The target is a bacterial DUF2249 domain-containing protein.

Target sequence: MAFLDNRGLEPPEPMMRVLEALARLGPEEELEVLNDRRPLFLYPILEERGYVHETTENPDGTVRIRIRRRQG

Starting nanobody, numbered sequentially rather than by an antibody scheme: QVQLQESGGGLVQAGGSLRLSCAASGNVYRFRLMGWYRQAPGKEREFVAGISRSGKTAYADSVKGRFTISRDNAKNTVYLQMNSLKPEDTAVYYCAVEATRRDDPGIPELYWGQGTQVTVSS

Predicted structure:
Amino acid sequence: MAFLDNRGLEPPEPMMRVLEALARLGPEEELEVLNDRRPLFLYPILEERGYVHETTENPDGTVRIRIRRRQG
Amino acid sequence: QVQLQESGGGLVQAGGSLRLSCAASGNVYRFRLMGWYRQAPGKEREFVAGISRSGKTAYADSVKGRFTISRDNAKNTVYLQMNSLKPEDTAVYYCAVEATRRDDPGIPELYWGQGTQVTVSS
Repeated sequence: MAFLDNRGLEPPEPMMRVLEALARLGPEEELEVLNDRRPLFLYPILEERGYVHETTENPDGTVRIRIRRRQG
Repeated sequence: QVQLQESGGGLVQAGGSLRLSCAASGNVYRFRLMGWYRQAPGKEREFVAGISRSGKTAYADSVKGRFTISRDNAKNTVYLQMNSLKPEDTAVYYCAVEATRRDDPGIPELYWGQGTQVTVSS
């Protein structure tokens, strides 16, 4: 499990940090990301690159995204 | 409700330049991140460049140093200057805009242009 805290950063920096982390992520590893808001530009990239992602929203409006490579 | 008007694509020889434009309009409360994606035949759509309202930028590694993104907030227009073009830059280029609508300003959505063809010949 890898973790990335993007809170306080202005887009598109959070997205680029996620993409960089994914390039180093092992094939069975999961990346967990904490963002100030839903990263709309990121989602199409994840889907096109064969990742699955799940986003949950915290009560304070920040979001947690769990990302792993699609198995199959 | 949100309209994106793309222009500037075409055919160019390797080493050449093109400038893409995308003007955004419609029932918009706020334009946020604006940018470009591209998709070549038989390949996945990929991120090319993005720019925030404050002017912060990001680029795909494959285009760094050759492409420059900019925006004019008064015209709600995003631009992509593409220099030193290579045949592998051949793709349909899509404008993408994150925006909130005036009738629902709390929920941002991602809007897409229809795409403009860029073809780089060797």

All structures and binding effects described here are computed, and none is measured.

What happens when the nanobody's CDR3 takes E98M and L110I? Both original residues rest against the target's L40 and F41, and L110 also reaches P44. The pair is predicted to destabilize the complex greatly, and no reliable binding pose emerges. Losing the charge at 98 or branching the side chain nearer the backbone at 110 could be responsible.

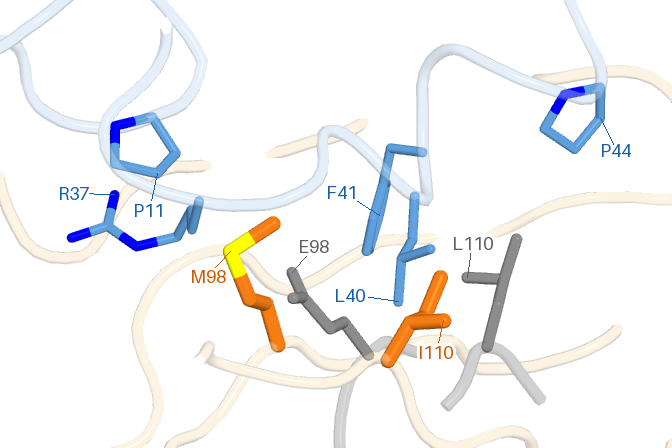
E98M and L110I near target L40, F41 and P44, with old side chains gray, new ones orange and target residues blue. Only one of the repeated predictions is pictured each time, with dashes for its possible hydrogen bonds; the discussion ignores those that don't recur across predictions.

How does CDR2 respond to S54G and K56R? S54 hydrogen-bonds to the target's E10, while K56 lies against E10 and forms a salt bridge with E13. The modelled interaction gets weaker. Arginine keeps the lysine's contacts, but glycine has no hydroxyl to offer, and the binder's S52 also lets go of E10. Those lost hydrogen bonds may explain the decline.

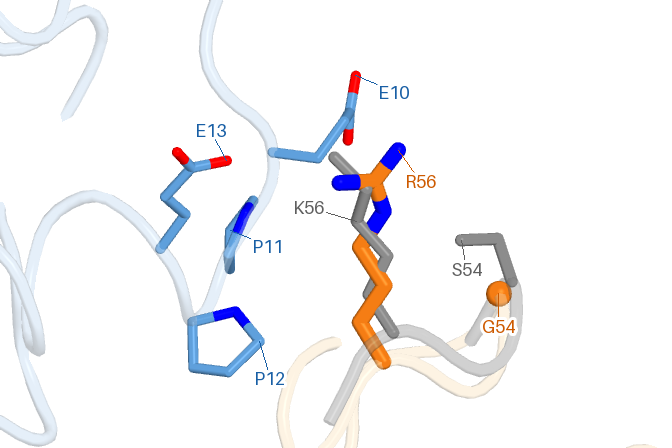
S54G and K56R beside target E10 and E13.

Is there room in CDR2 for G50S and A58E? G50 grazes the target's P12, and A58 sits against P12 and M16. The modelled interaction gets much weaker, leaving the pose uncertain. Larger, more polar side chains probably fit poorly against this nonpolar patch.

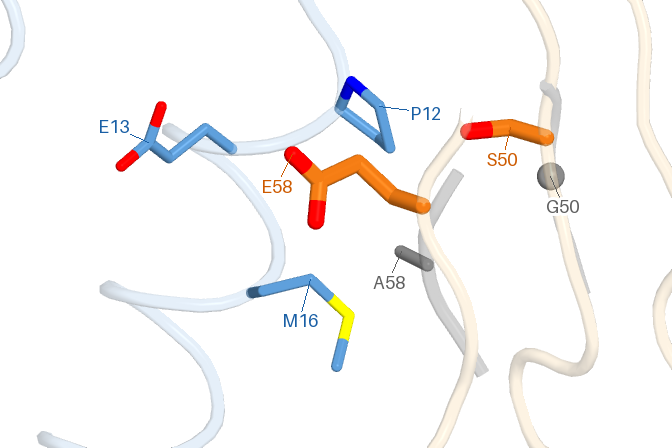
G50S and A58E by target P12, E13 and M16.

What about A96P with L110Q in CDR3? A96 touches the target's F41, and L110 covers L40, F41 and P44. This mutant is predicted to destabilize the complex severely and has no dependable pose. Proline may distort the strand leading into the loop, while glutamine puts a polar amide against greasy side chains.

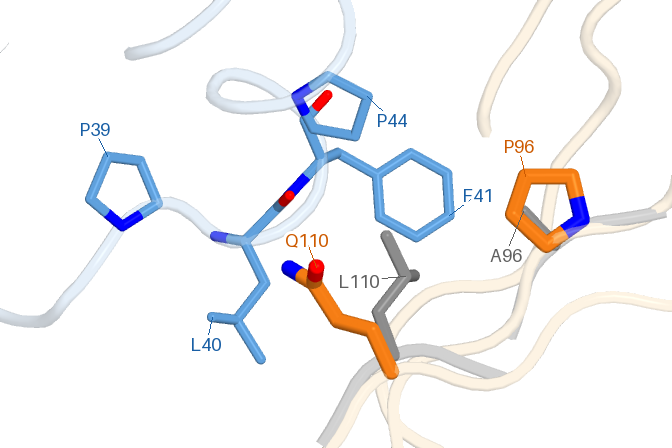
A96P and L110Q with target L40, F41 and P44.

What comes of trimming CDR2 with S52G and T57A? S52 hydrogen-bonds to the target's E10, and T57 only brushes P12. The modelled interaction gets stronger, and this mutant becomes the current lead. G52 and A57 touch the target only lightly, and the binder's S54 loses its bond to E10. However, binder residues R32, Y37 and F47 gain contacts with target P11, P44 and E48, respectively. A slimmer loop may let the surfaces settle together, making the serine hydrogen bonds dispensable.

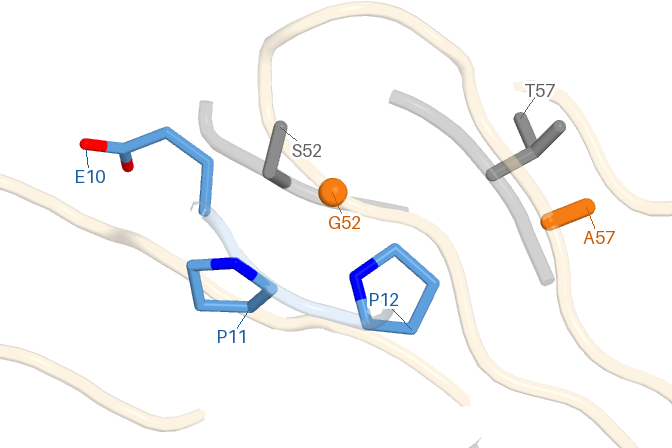
S52G and T57A next to target E10, P11 and P12.

Suppose the current lead takes L33F in CDR1 and G52S in CDR2: what follows? L33 nestles against the target's P11, P12 and F41, while G52 skims the two prolines. The modelled interaction gets far weaker. F33 keeps the same partners and S52 meets P11, but the recent gains by the binder's R32 and F47 disappear. Added bulk at either site may undo the closer fit.

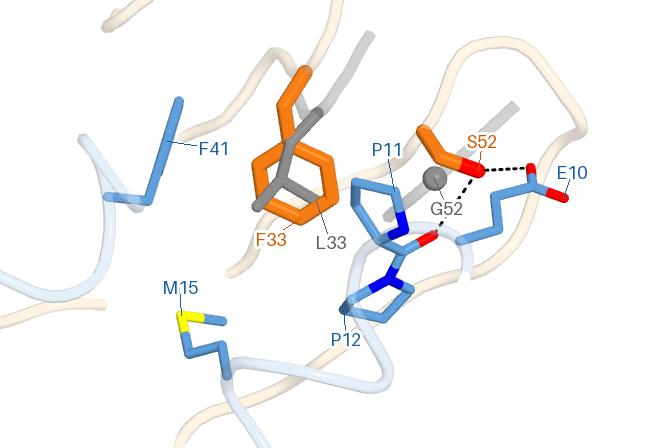
L33F and G52S facing target P11, P12 and F41.

How do G106R and P108V fare in CDR3? G106 lies at the fringe of the target's R37, and P108 leans on L40. Together they are predicted to stabilize the complex, and both are carried forward. V108 touches target R37, R38 and L40, and the backbone of the binder's P105 hydrogen-bonds to R37, whereas R106 makes only glancing contacts. Replacing proline may let the loop lie more closely along the target, though neither mutation is tested alone.

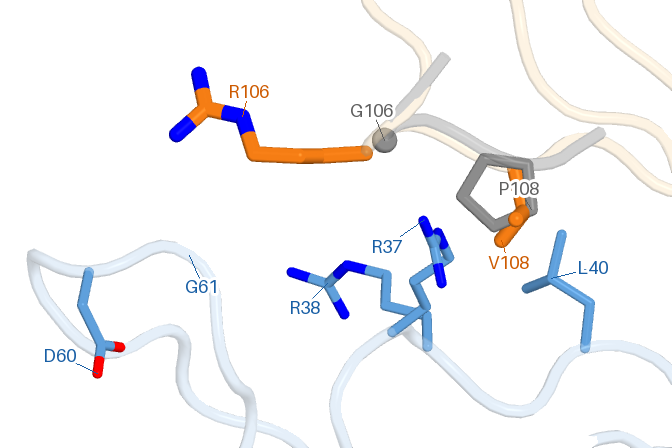
G106R and P108V near target R37, R38 and L40.

Can CDR2 accommodate G52R and A58I? G52 is just within reach of the target's P11 and P12, and A58 contacts M16. A large destabilization of the complex is predicted, with no convincing pose. Both replacements are bigger, so crowding is a plausible cause, as with the earlier enlargements at these positions.

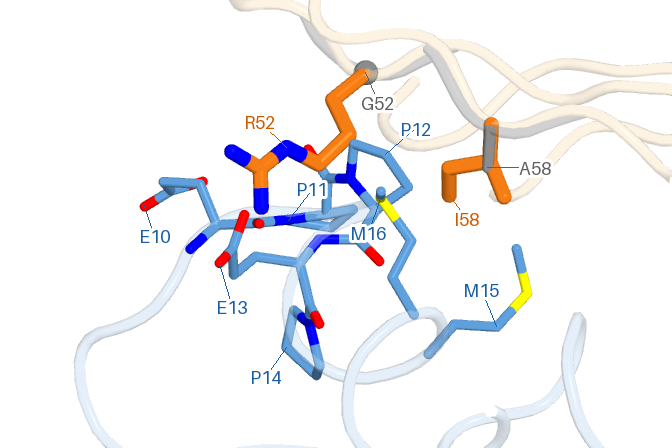
G52R and A58I alongside target P11, P12 and M16.

Where do V28D in CDR1 and L110F in CDR3 take the design? V28 has no lasting contact with the target, and L110 now touches only L40. The modelled interaction gets stronger, making this the current lead. F110 spans target L40 and F41, and the binder's E98 regains contact with F41. D28 stays clear of the interface, so the aromatic ring is the likelier contributor, presumably by covering more hydrophobic surface.

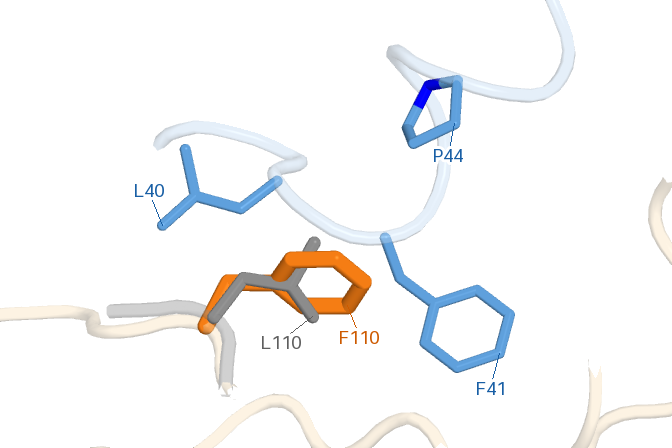
L110F with target L40, F41 and P44.

What do L33D and G35S do in CDR1? L33 now contacts the target's P11, P12, M15 and F41, and G35 lightly touches F41. They are predicted to destabilize the complex strongly, and no pose can be trusted. Burying aspartate in a nonpolar patch would be costly, and serine may crowd F41.

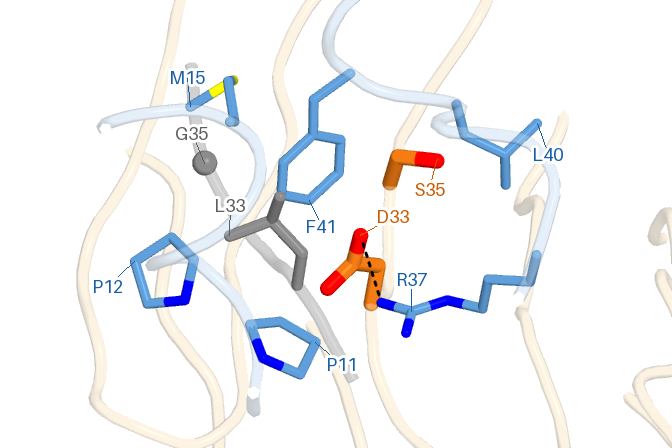
L33D and G35S among target P11, P12, M15 and F41.

What if R32Q in CDR1 is paired with E98Y in CDR3? R32 forms a salt bridge with the target's E10 and touches P11, although it sits near the like-charged R37. E98 lies against F41. The modelled interaction gets much weaker. The nanobody docks differently, with Y98 on target M16, L19 and I45, and Q32 grazing I45 and R49. The lost charges may have helped set its orientation.

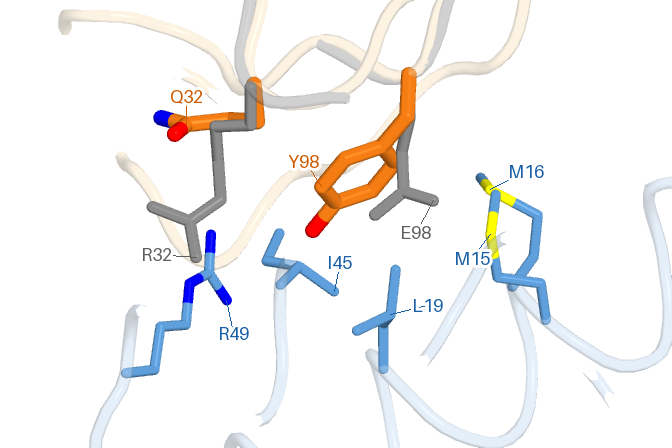
R32Q and E98Y with target M16, L19, I45 and R49.

Does CDR3 tolerate E98L with R106Y? E98 contacts the target's F41, while R106 no longer has a steady partner. The prediction is a greatly destabilized complex. The pose again shifts, placing L98 on target M16, L19 and I45, and Y106 makes no lasting contact. A hydrophobic residue at 98 may favor this other patch.

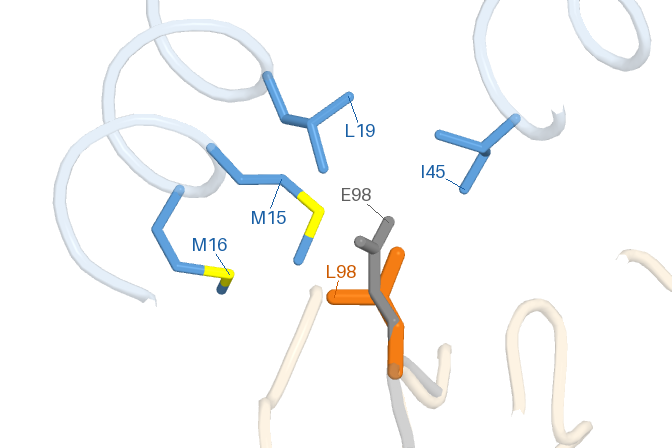
E98L with target M16, L19 and I45.

And if E98L is combined with P105D instead? Alongside E98's contact with target F41, the backbone of P105 hydrogen-bonds to target R37. The modelled interaction gets far weaker. In an altered pose, L98 meets target M16, L19 and I45, while D105 forms a salt bridge and a backbone hydrogen bond with R49. Similar shifts with different accompanying mutations point to the loss of E98 as the shared cause, and a new salt bridge does not compensate.

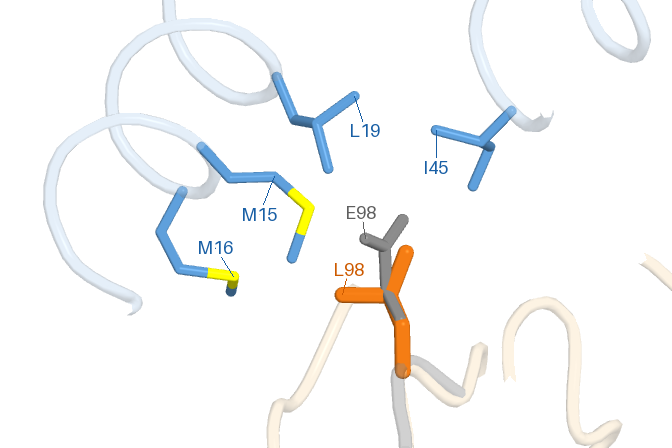
E98L near target M15, M16, L19 and I45.

What is the effect of V108R and F110L in CDR3? V108 rests on the target's R37 and L40, and F110 on L40 and F41. This pair is predicted to destabilize the complex sharply. R108 hydrogen-bonds to the backbone of target R38 but brings its positive charge close to R37. L110 keeps both partners, while the binder's L33 and F47 lose contact with M15 and F41, respectively. Repulsion and the smaller side chain at 110 may both contribute.

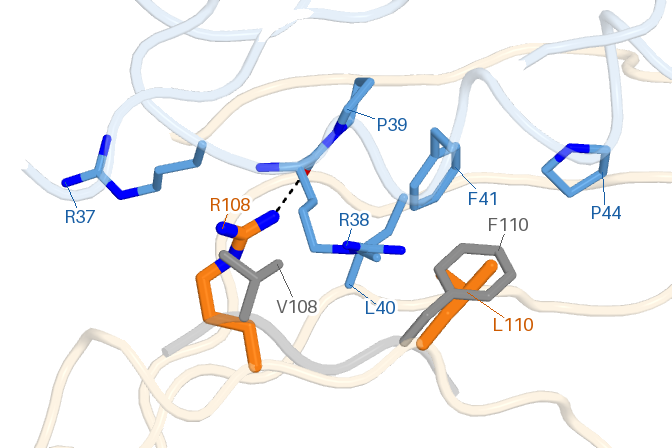
V108R and F110L beside target R37, R38, L40 and F41.

How about M34F in CDR1 with F110Y in CDR3? M34 is in marginal contact with the target's F41, and F110 covers L40 and F41. The modelled interaction gets much weaker, and the pose is unresolved. Position 34 usually points into a nanobody's core, where a ring could disturb packing, and tyrosine's hydroxyl may lack a partner.

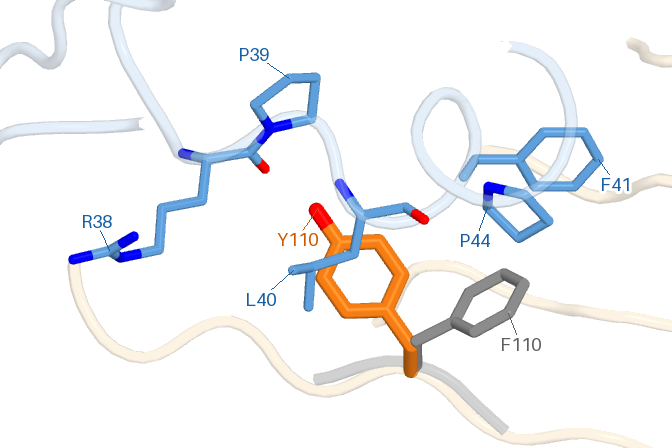
F110Y by target L40, F41 and P44.

What results from L33Y in CDR1 and R106A in CDR3? L33 fits among the target's P11, P12, M15 and F41, whereas R106 holds no steady contact. The mutant is predicted to destabilize the complex greatly and yields no credible pose. Tyrosine may be too large for the leucine's space, as phenylalanine may have been, though an indirect role for R106 remains possible.

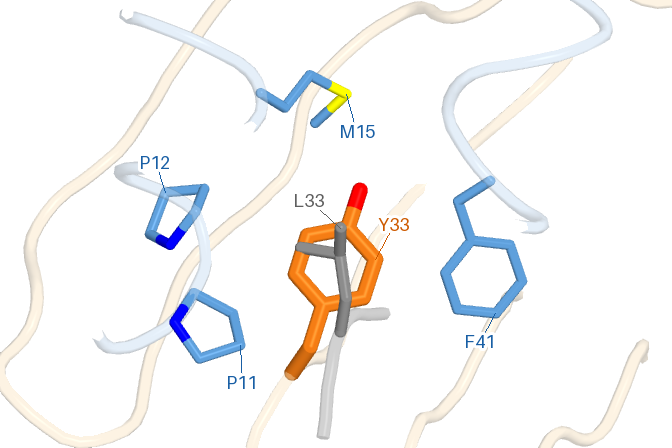
L33Y amid target P11, P12, M15 and F41.

The best design overall carries V28D, S52G, T57A, G106R, P108V and L110F. Its interface is predicted with confidence, and its modelled interaction is much stronger than that of the starting nanobody.

Final sequence: QVQLQESGGGLVQAGGSLRLSCAASGNDYRFRLMGWYRQAPGKEREFVAGIGRSGKAAYADSVKGRFTISRDNAKNTVYLQMNSLKPEDTAVYYCAVEATRRDDPRIVEFYWGQGTQVTVSS

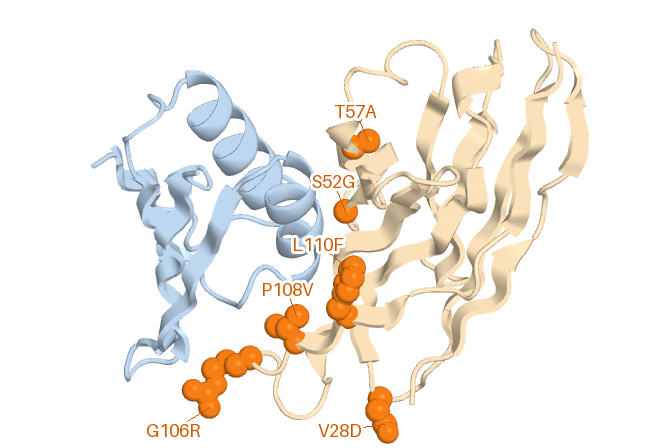
The final complex, with the target pale blue, the binder pale orange and side chains that differ from the start as orange spheres.

The predictions favor a binder that closely covers the target's nonpolar surface around F41, from P11, P12, M15 and M16 to L40, P44 and I45. On the nanobody, that means leucine at 33, valine at 108 and phenylalanine at 110, supported by the framework aromatics Y37, F47 and W112. Small residues are favored at 35, 50, 52, 57, 58 and 96, apparently to let the surfaces meet. The preferred design also keeps E98 against target F41, R32 paired with target E10, and backbone hydrogen bonds to target R37 and E48.

Because mutations come in pairs, these individual preferences are inferences. With that limit, the predictions argue against bulk in CDR2, aromatic or charged residues at 33, polar groups at 110, a positive charge at 108 beside target R37, and hydrophobic replacements for E98.